Design review of a minibinder against nitrogen regulatory protein P-II

Target, P-II from Hyphomicrobiales: MKLVVGIIKPFRLNAVHNALHSLGVPGVTVYEAKGHGHQKGHSDIYGSVEYVAEFIPKLRIEVVVPDDMAPFAVQAIMGGARTGQSGDGKIYVQSLDEFIKIRTGEIGRAAL

Starting binder, 70 residues: HVLTREEKYRILVRFTKEQGLYDDFIEILRKATREQADQLIDFFIEALEHYRETGDLKGFVLAIKVAKRQ

Computed backbone of the complex, before any changes:
């Protein structure tokens, strides 16, 4: 099982959700987040480039998928969240040692 | 035509008043540094453009809510 995480612009949530739904991915967890990053700033008189802190609102989205579905989930998040502008965010994928449904005790794929 | 900072601000003021989000929008900008306010204006213009292209008003409202809680 893989945990696929997207850090996205809040106004892209519906696009991402729709893309994941079309893929048949069950359940999406959403958290409010504030991203801290640096973007390319002004060049100084010596040609150095300064980076400026970025304080733009973000959402953290999480989906759990089977290993073979992770590449498709990544592409769905990418397509839904990408604007081509600064601050589009990041995606990361983590392996899960175990995934358990609380109500039933089902483990792994059956816990989806 | 490339929008000026002032034009972007005026567009957002009009839109947020129409949607009942003006007070939230102003509070967000008042708490920001000058540099953060510039970034937020561009962010909200992008959210508004997304709404104009897709009809997704909820996306804009969510952008306001997330920014307000920070």
């Amino acid at each position: 099982m893989k945990l696929v995480v997207g850090i996205i612009k809040p106004f892209r949530l519906n696009a991402v959700h729709n893309a994941l739904h079309s893929l048949g991915v069950p359940g999406v967890t959403v958290y409010e987040a504030k991203g801290h990053g640096h973007q390319k700033g002004h060049s100084d008189i010596y040609g150095s480039v300064e980076y400026v802190a970025e304080f733009i609102p973000k959402l953290r989205i999480e989906v759990v998928v089977p290993d073979d579905m992770a590449p498709f989930a990544v592409q769905a998040i990418m397509g839904g969240a990408r604007t081509g502008q600064s601050g589009d965010g990041k995606i990361y994928v983590q392996s899960l040692d175990e995934f358990i449904k609380i109500r039933t005790g089902e483990i792994g794929r059956a816990a989806l | 035509h490339v929008l000026t900072r002032e034009e972007k601000y005026r567009i957002l003021v009009r839109f947020t008043k129409e949607q009942g989000l003006y007070d939230d929008f102003i509070e967000i900008l008042r708490k920001a540094t000058r540099e953060q306010a510039d970034q937020l204006i561009d962010f909200f213009i992008e959210a508004l453009e997304h709404y104009r292209e897709t009809g997704d008003l909820k996306g804009f409202v969510l952008a306001i809510k997330v920014a307000k809680r920070q």

The site centres on a nonpolar patch formed by target P10, F11, I56 and P57. Around it lie polar and charged target residues, including K9, R12, N14, E32 and K34, and the loop backbone from A53 to F55. The binder covers this surface with its third and fourth helices, the loop between them and its C-terminus. All structures and binding effects here are predicted by computation, and none has been measured.

The first mutant is A47→G, in the binder's third helix, where alanine rests against target F11. Following this mutation, the complex is predicted to be less stable. Glycine only grazes F11, so the likely cost is the missing methyl group, perhaps along with a floppier helix.

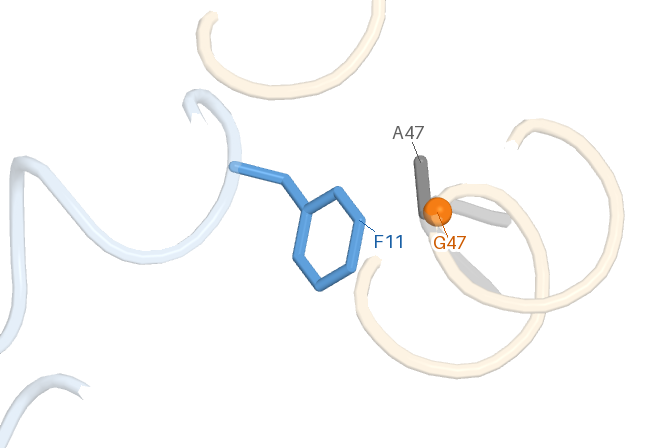
Binder A47→G beside target F11, with the old side chain in gray, the new one in orange and the target in blue. Only one of the repeated predictions is pictured each time, with dashes for its possible hydrogen bonds; only those that persist from model to model count as bonds in the text.

E35→A removes a third-helix glutamate that has no lasting contact with the target. The bottom line is that predicted binding is essentially unaffected. The alanine meets target V52, but this small contact at the edge of the site seems to add little, and E35 stays.

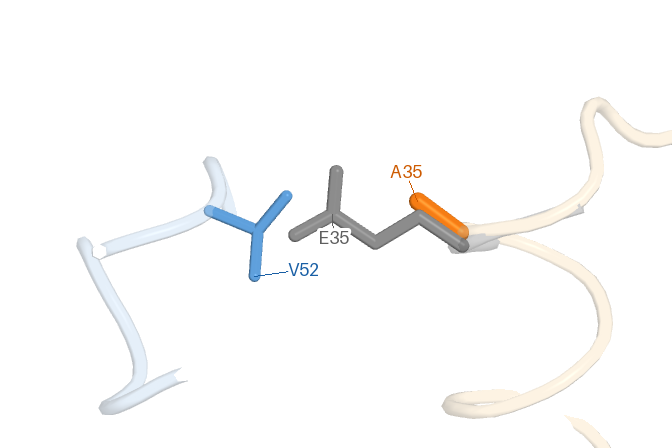
Binder E35→A with target V52.

K65→E reverses a charge on the binder's fourth helix, where the lysine has no regular partner on the target. The variant is predicted to bind about as well. Glutamate finds no partner either, which probably explains the indifference, and the mutation is not kept.

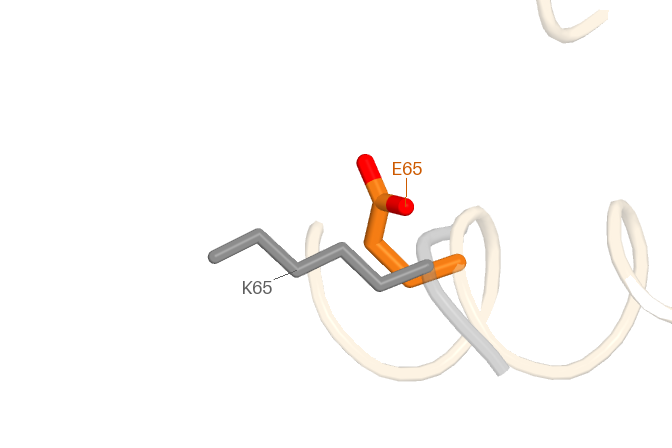
Binder K65→E, with no target residue near enough to draw.

H50→Y replaces a third-helix histidine that lies against target F11 and R12 and hydrogen bonds to R12 and the F11 backbone. This mutant enters as a predicted improvement on the starting design and becomes the best design so far. Tyrosine still packs against both residues, though without the hydrogen bonds. Its larger ring may cover them well enough to outweigh that loss. Y50 is carried forward.

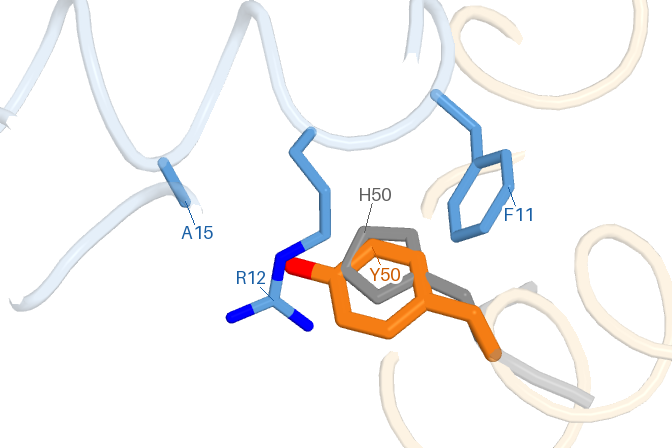
Binder H50→Y with target F11, R12 and A15.

R34→P changes a third-helix arginine that does not steadily engage the target. Its computed effect is to weaken binding. Proline makes no lasting contact either, while binder A67 picks up target P57. The contacts do not explain the loss, but proline lacks a backbone amide hydrogen and may disturb the helix.

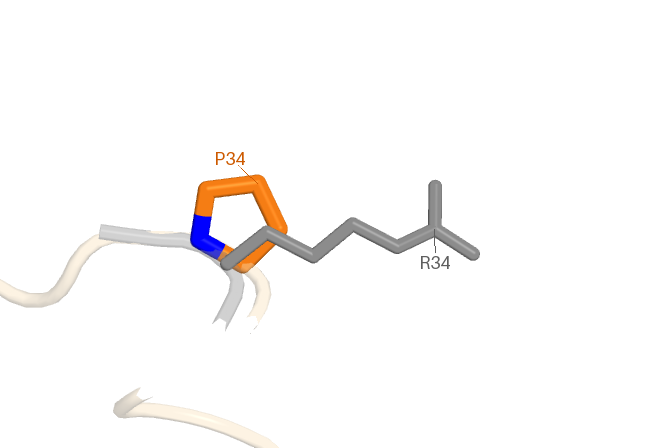
Binder R34→P, with no target residue within drawing range.

A63→Y puts an aromatic ring on the fourth helix, where alanine just brushes target P10. With this mutation, the modelled complex is far less stable. The binder can no longer be placed reliably on the target, so there are no new contacts to interpret. Most likely the surfaces sit too close here to admit a tyrosine.

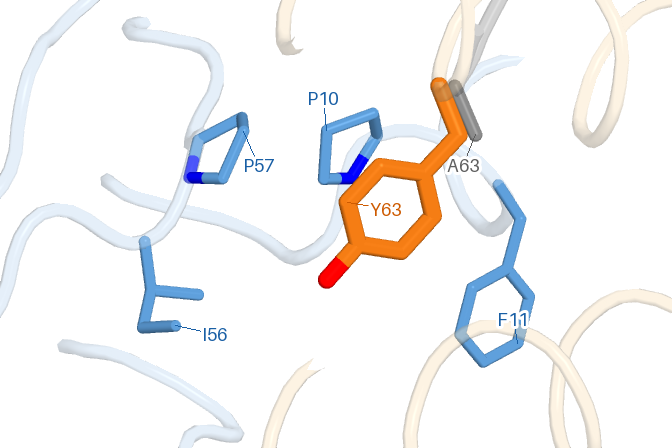
Binder A63→Y with target P10, F11, I56 and P57.

G59→S adds a small side chain to the fourth helix, where glycine lightly touches target F11. On balance, predicted binding is unchanged. Serine packs against F11 and binder V66 reaches target L59, but binder L62 leaves target P10 and V66 leaves target P57. The gains and losses plausibly cancel, and G59 stays.

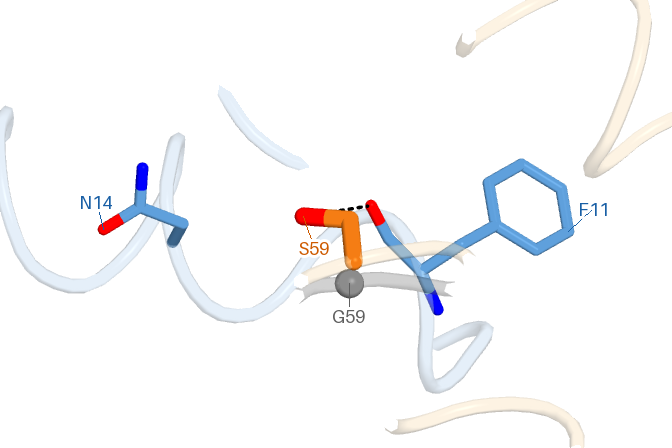
Binder G59→S with target F11 and N14.

E46→D shortens a third-helix glutamate that lies against target K9, F11 and Q85. That glutamate also forms a salt bridge with K9 and a hydrogen bond with target T83, close to the like charge of target D88. The variant is expected to bind worse than the best design so far. Aspartate retains only the Q85 contact, suggesting that the charge needs glutamate's extra methylene to reach its partners.

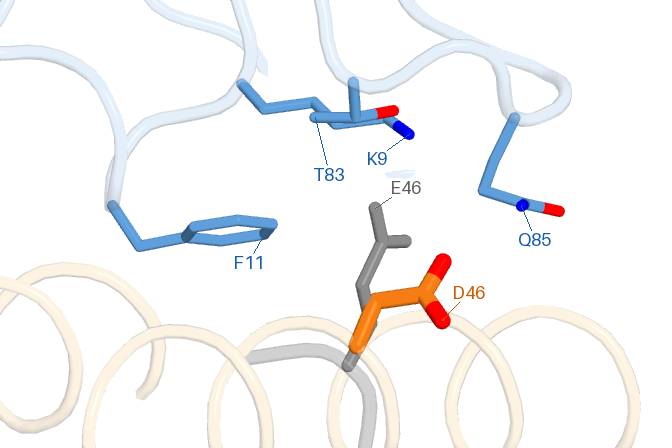
Binder E46→D with target K9, F11, T83 and Q85.

V66→K replaces a fourth-helix valine nestled among target P10, E32 and P57. It registers as a large predicted regression. Lysine touches target P10 and L59 and forms no salt bridge with E32. Elsewhere, binder L40 moves from target P57 to I56, binder A67 meets P57, and binder Q39 loses its hydrogen bonds to the backbone of target A53 and F55. A long, charged side chain apparently fits this largely nonpolar spot poorly and shifts the binder.

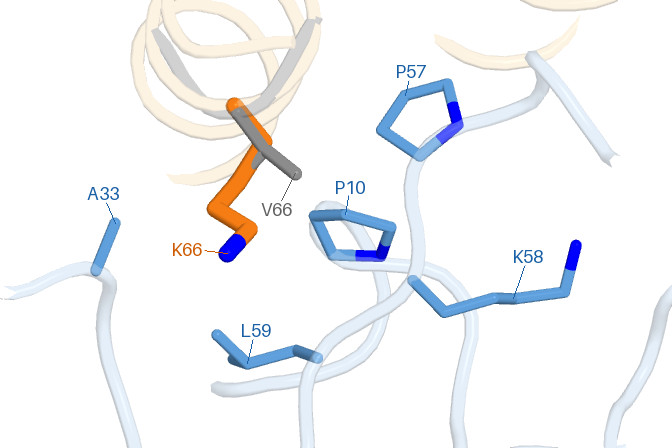
Binder V66→K, with the old binder laid onto the new pose, near target P10, A33, P57, K58 and L59.

Q70→K alters the binder's last residue, which hydrogen bonds to the backbone of target A33 and leans on target K34 and P57. The mutation is predicted to weaken binding. Lysine only skims K34, and binder Q39 again loses its backbone hydrogen bonds. The glutamine amide seems to secure this end of the binder in a way that lysine cannot.

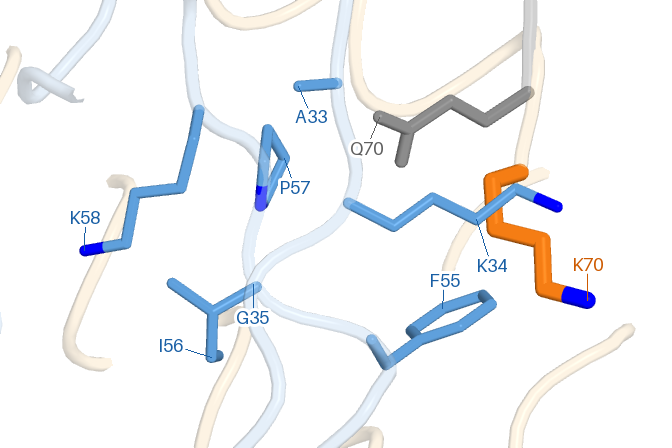
Binder Q70→K with nearby target residues, including A33, K34 and P57.

D56→S lies in the binder's connecting loop, where aspartate touches target N14 and hydrogen bonds to it. After this change, the complex is computed to be much less stable. Serine has no sustained contact with the target. It is probably too short to stand in for the carboxylate, which may also help shape the loop.

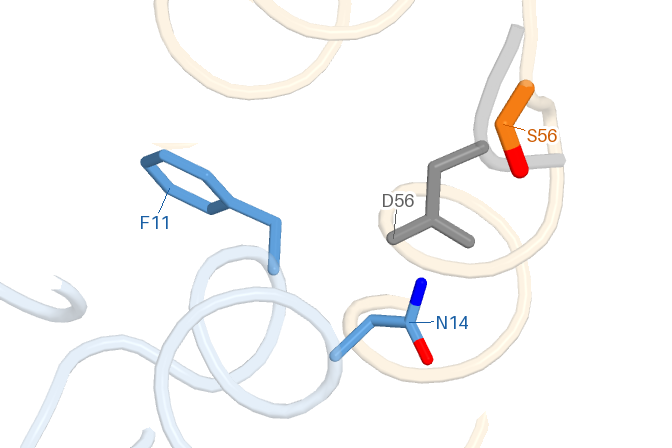
Binder D56→S with target F11 and N14.

F43→E puts a charge in place of the third-helix ring that covers target P10, F11, I56 and P57. The net result is about the same predicted binding. Glutamate lies against target K9 and forms a salt bridge with target K58. Binder Q39 and L40 gain contact with target I56, while Q39 loses its backbone hydrogen bonds and binder Q36 leaves target F55. The new ion pair may offset the lost packing. F43 is retained.

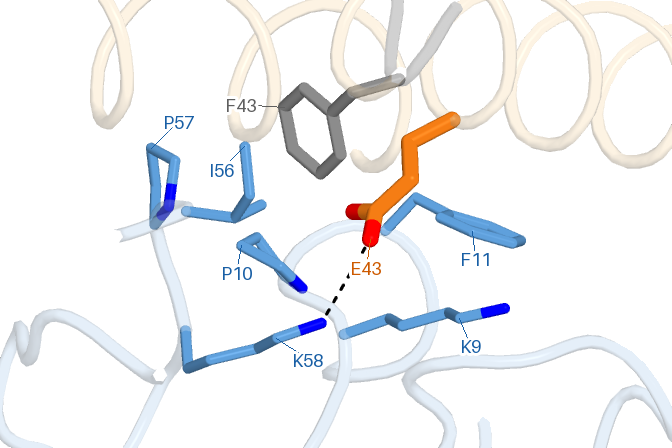
Binder F43→E with target K9, P10, F11, I56, P57 and K58.

K58→E reverses the charge of the binder's own K58, a fourth-helix residue in glancing contact with target N14. This variant is predicted to bind better and becomes the best design so far. Glutamate hydrogen bonds to N14, joining binder D56 there. The likely advantage is that a carboxylate can accept a hydrogen bond from asparagine, which lysine's charged amine cannot. E58 is carried forward with Y50.

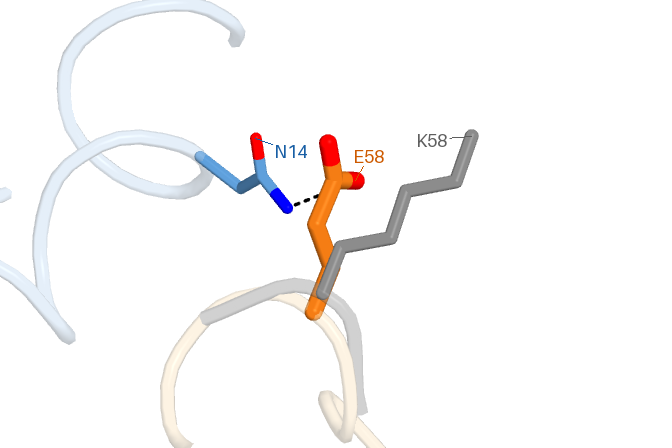
Binder K58→E with target N14.

E35→D shortens the binder glutamate that, in the current design, just reaches target A53. The bottom line is no real change in predicted binding. Aspartate has no persistent target contact, and there was presumably little to lose at this peripheral position. E35 stays.

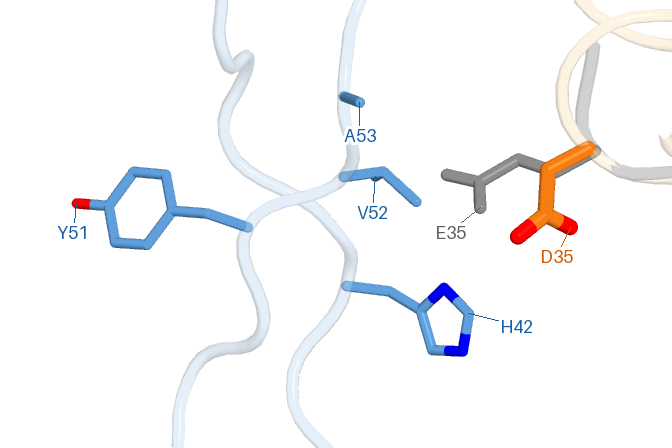
Binder E35→D with target H42, Y51, V52 and A53.

Q70→R replaces the terminal glutamine that bonds to the target A33 backbone and rests on target K34 and P57. It counts as a predicted step back from the best design so far. Arginine lies against target F55 instead. Binder L62 gains target L59, and binder Q39 gains target I56 but gives up its backbone hydrogen bonds. As with lysine, a longer, positive side chain appears unable to reproduce the hold on A33.

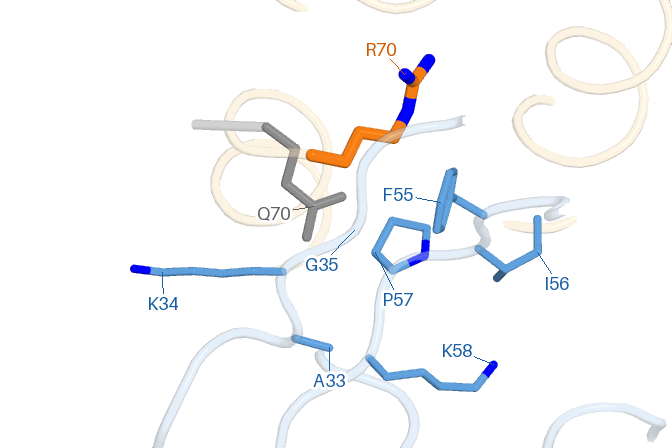
Binder Q70→R with nearby target residues, including A33, K34, F55 and P57.

V66→N puts a polar residue of similar size where the binder's valine meets target P10, E32 and P57. Its modelled effect is to weaken binding greatly. Asparagine keeps only P57. Taken with the lysine mutant, this suggests that the position needs nonpolar character, and that modest size alone is not enough.

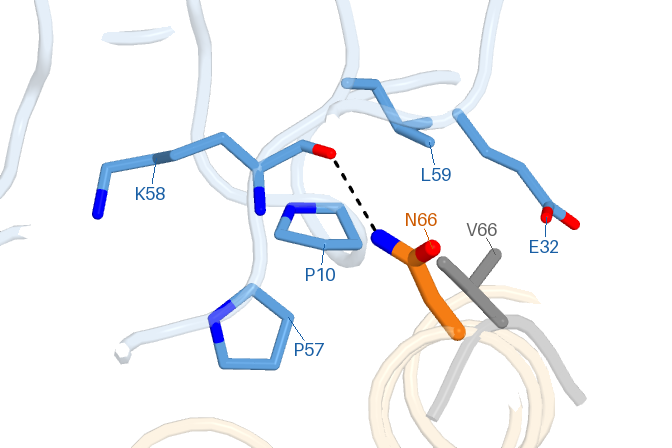
Binder V66→N with target P10, E32, P57, K58 and L59.

The best design overall is H50→Y + K58→E, which has a confidently modelled interface and is predicted to bind far better than the start.

Final binder: HVLTREEKYRILVRFTKEQGLYDDFIEILRKATREQADQLIDFFIEALEYYRETGDLEGFVLAIKVAKRQ

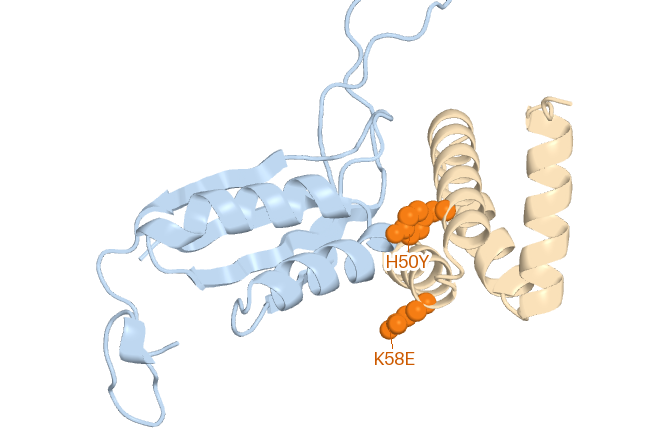
The whole final complex, with the target in pale blue, the binder in pale orange and the side chains from H50→Y + K58→E as orange spheres.

The predictions favor a binder that fits the target's nonpolar patch closely, with compact, nonpolar V66 against target P10 and P57, the methyl of A47 against target F11, and a small residue at 63. At binder position 50, they prefer tyrosine over histidine for covering target F11 and R12. Binder F43 spans the patch, yet a glutamate paired with target K58 does about as well. Binder L40, L62 and R69, the last paired with target E32, also line the interface but are untested.

Around the patch, the predictions favor polar groups with suitable reach: binder E46 for target K9 and T83, binder D56 and E58 for target N14, and binder Q70 for the target A33 backbone. Binder positions 35, 59 and 65 tolerate the mutations tried without gaining from them. The changes predicted to cost most are a polar or charged residue at 66, a bulky ring at 63 and serine at 56. Glycine at 47, a shorter acid at 46, a positive side chain at 70 and proline at 34 are also disfavored.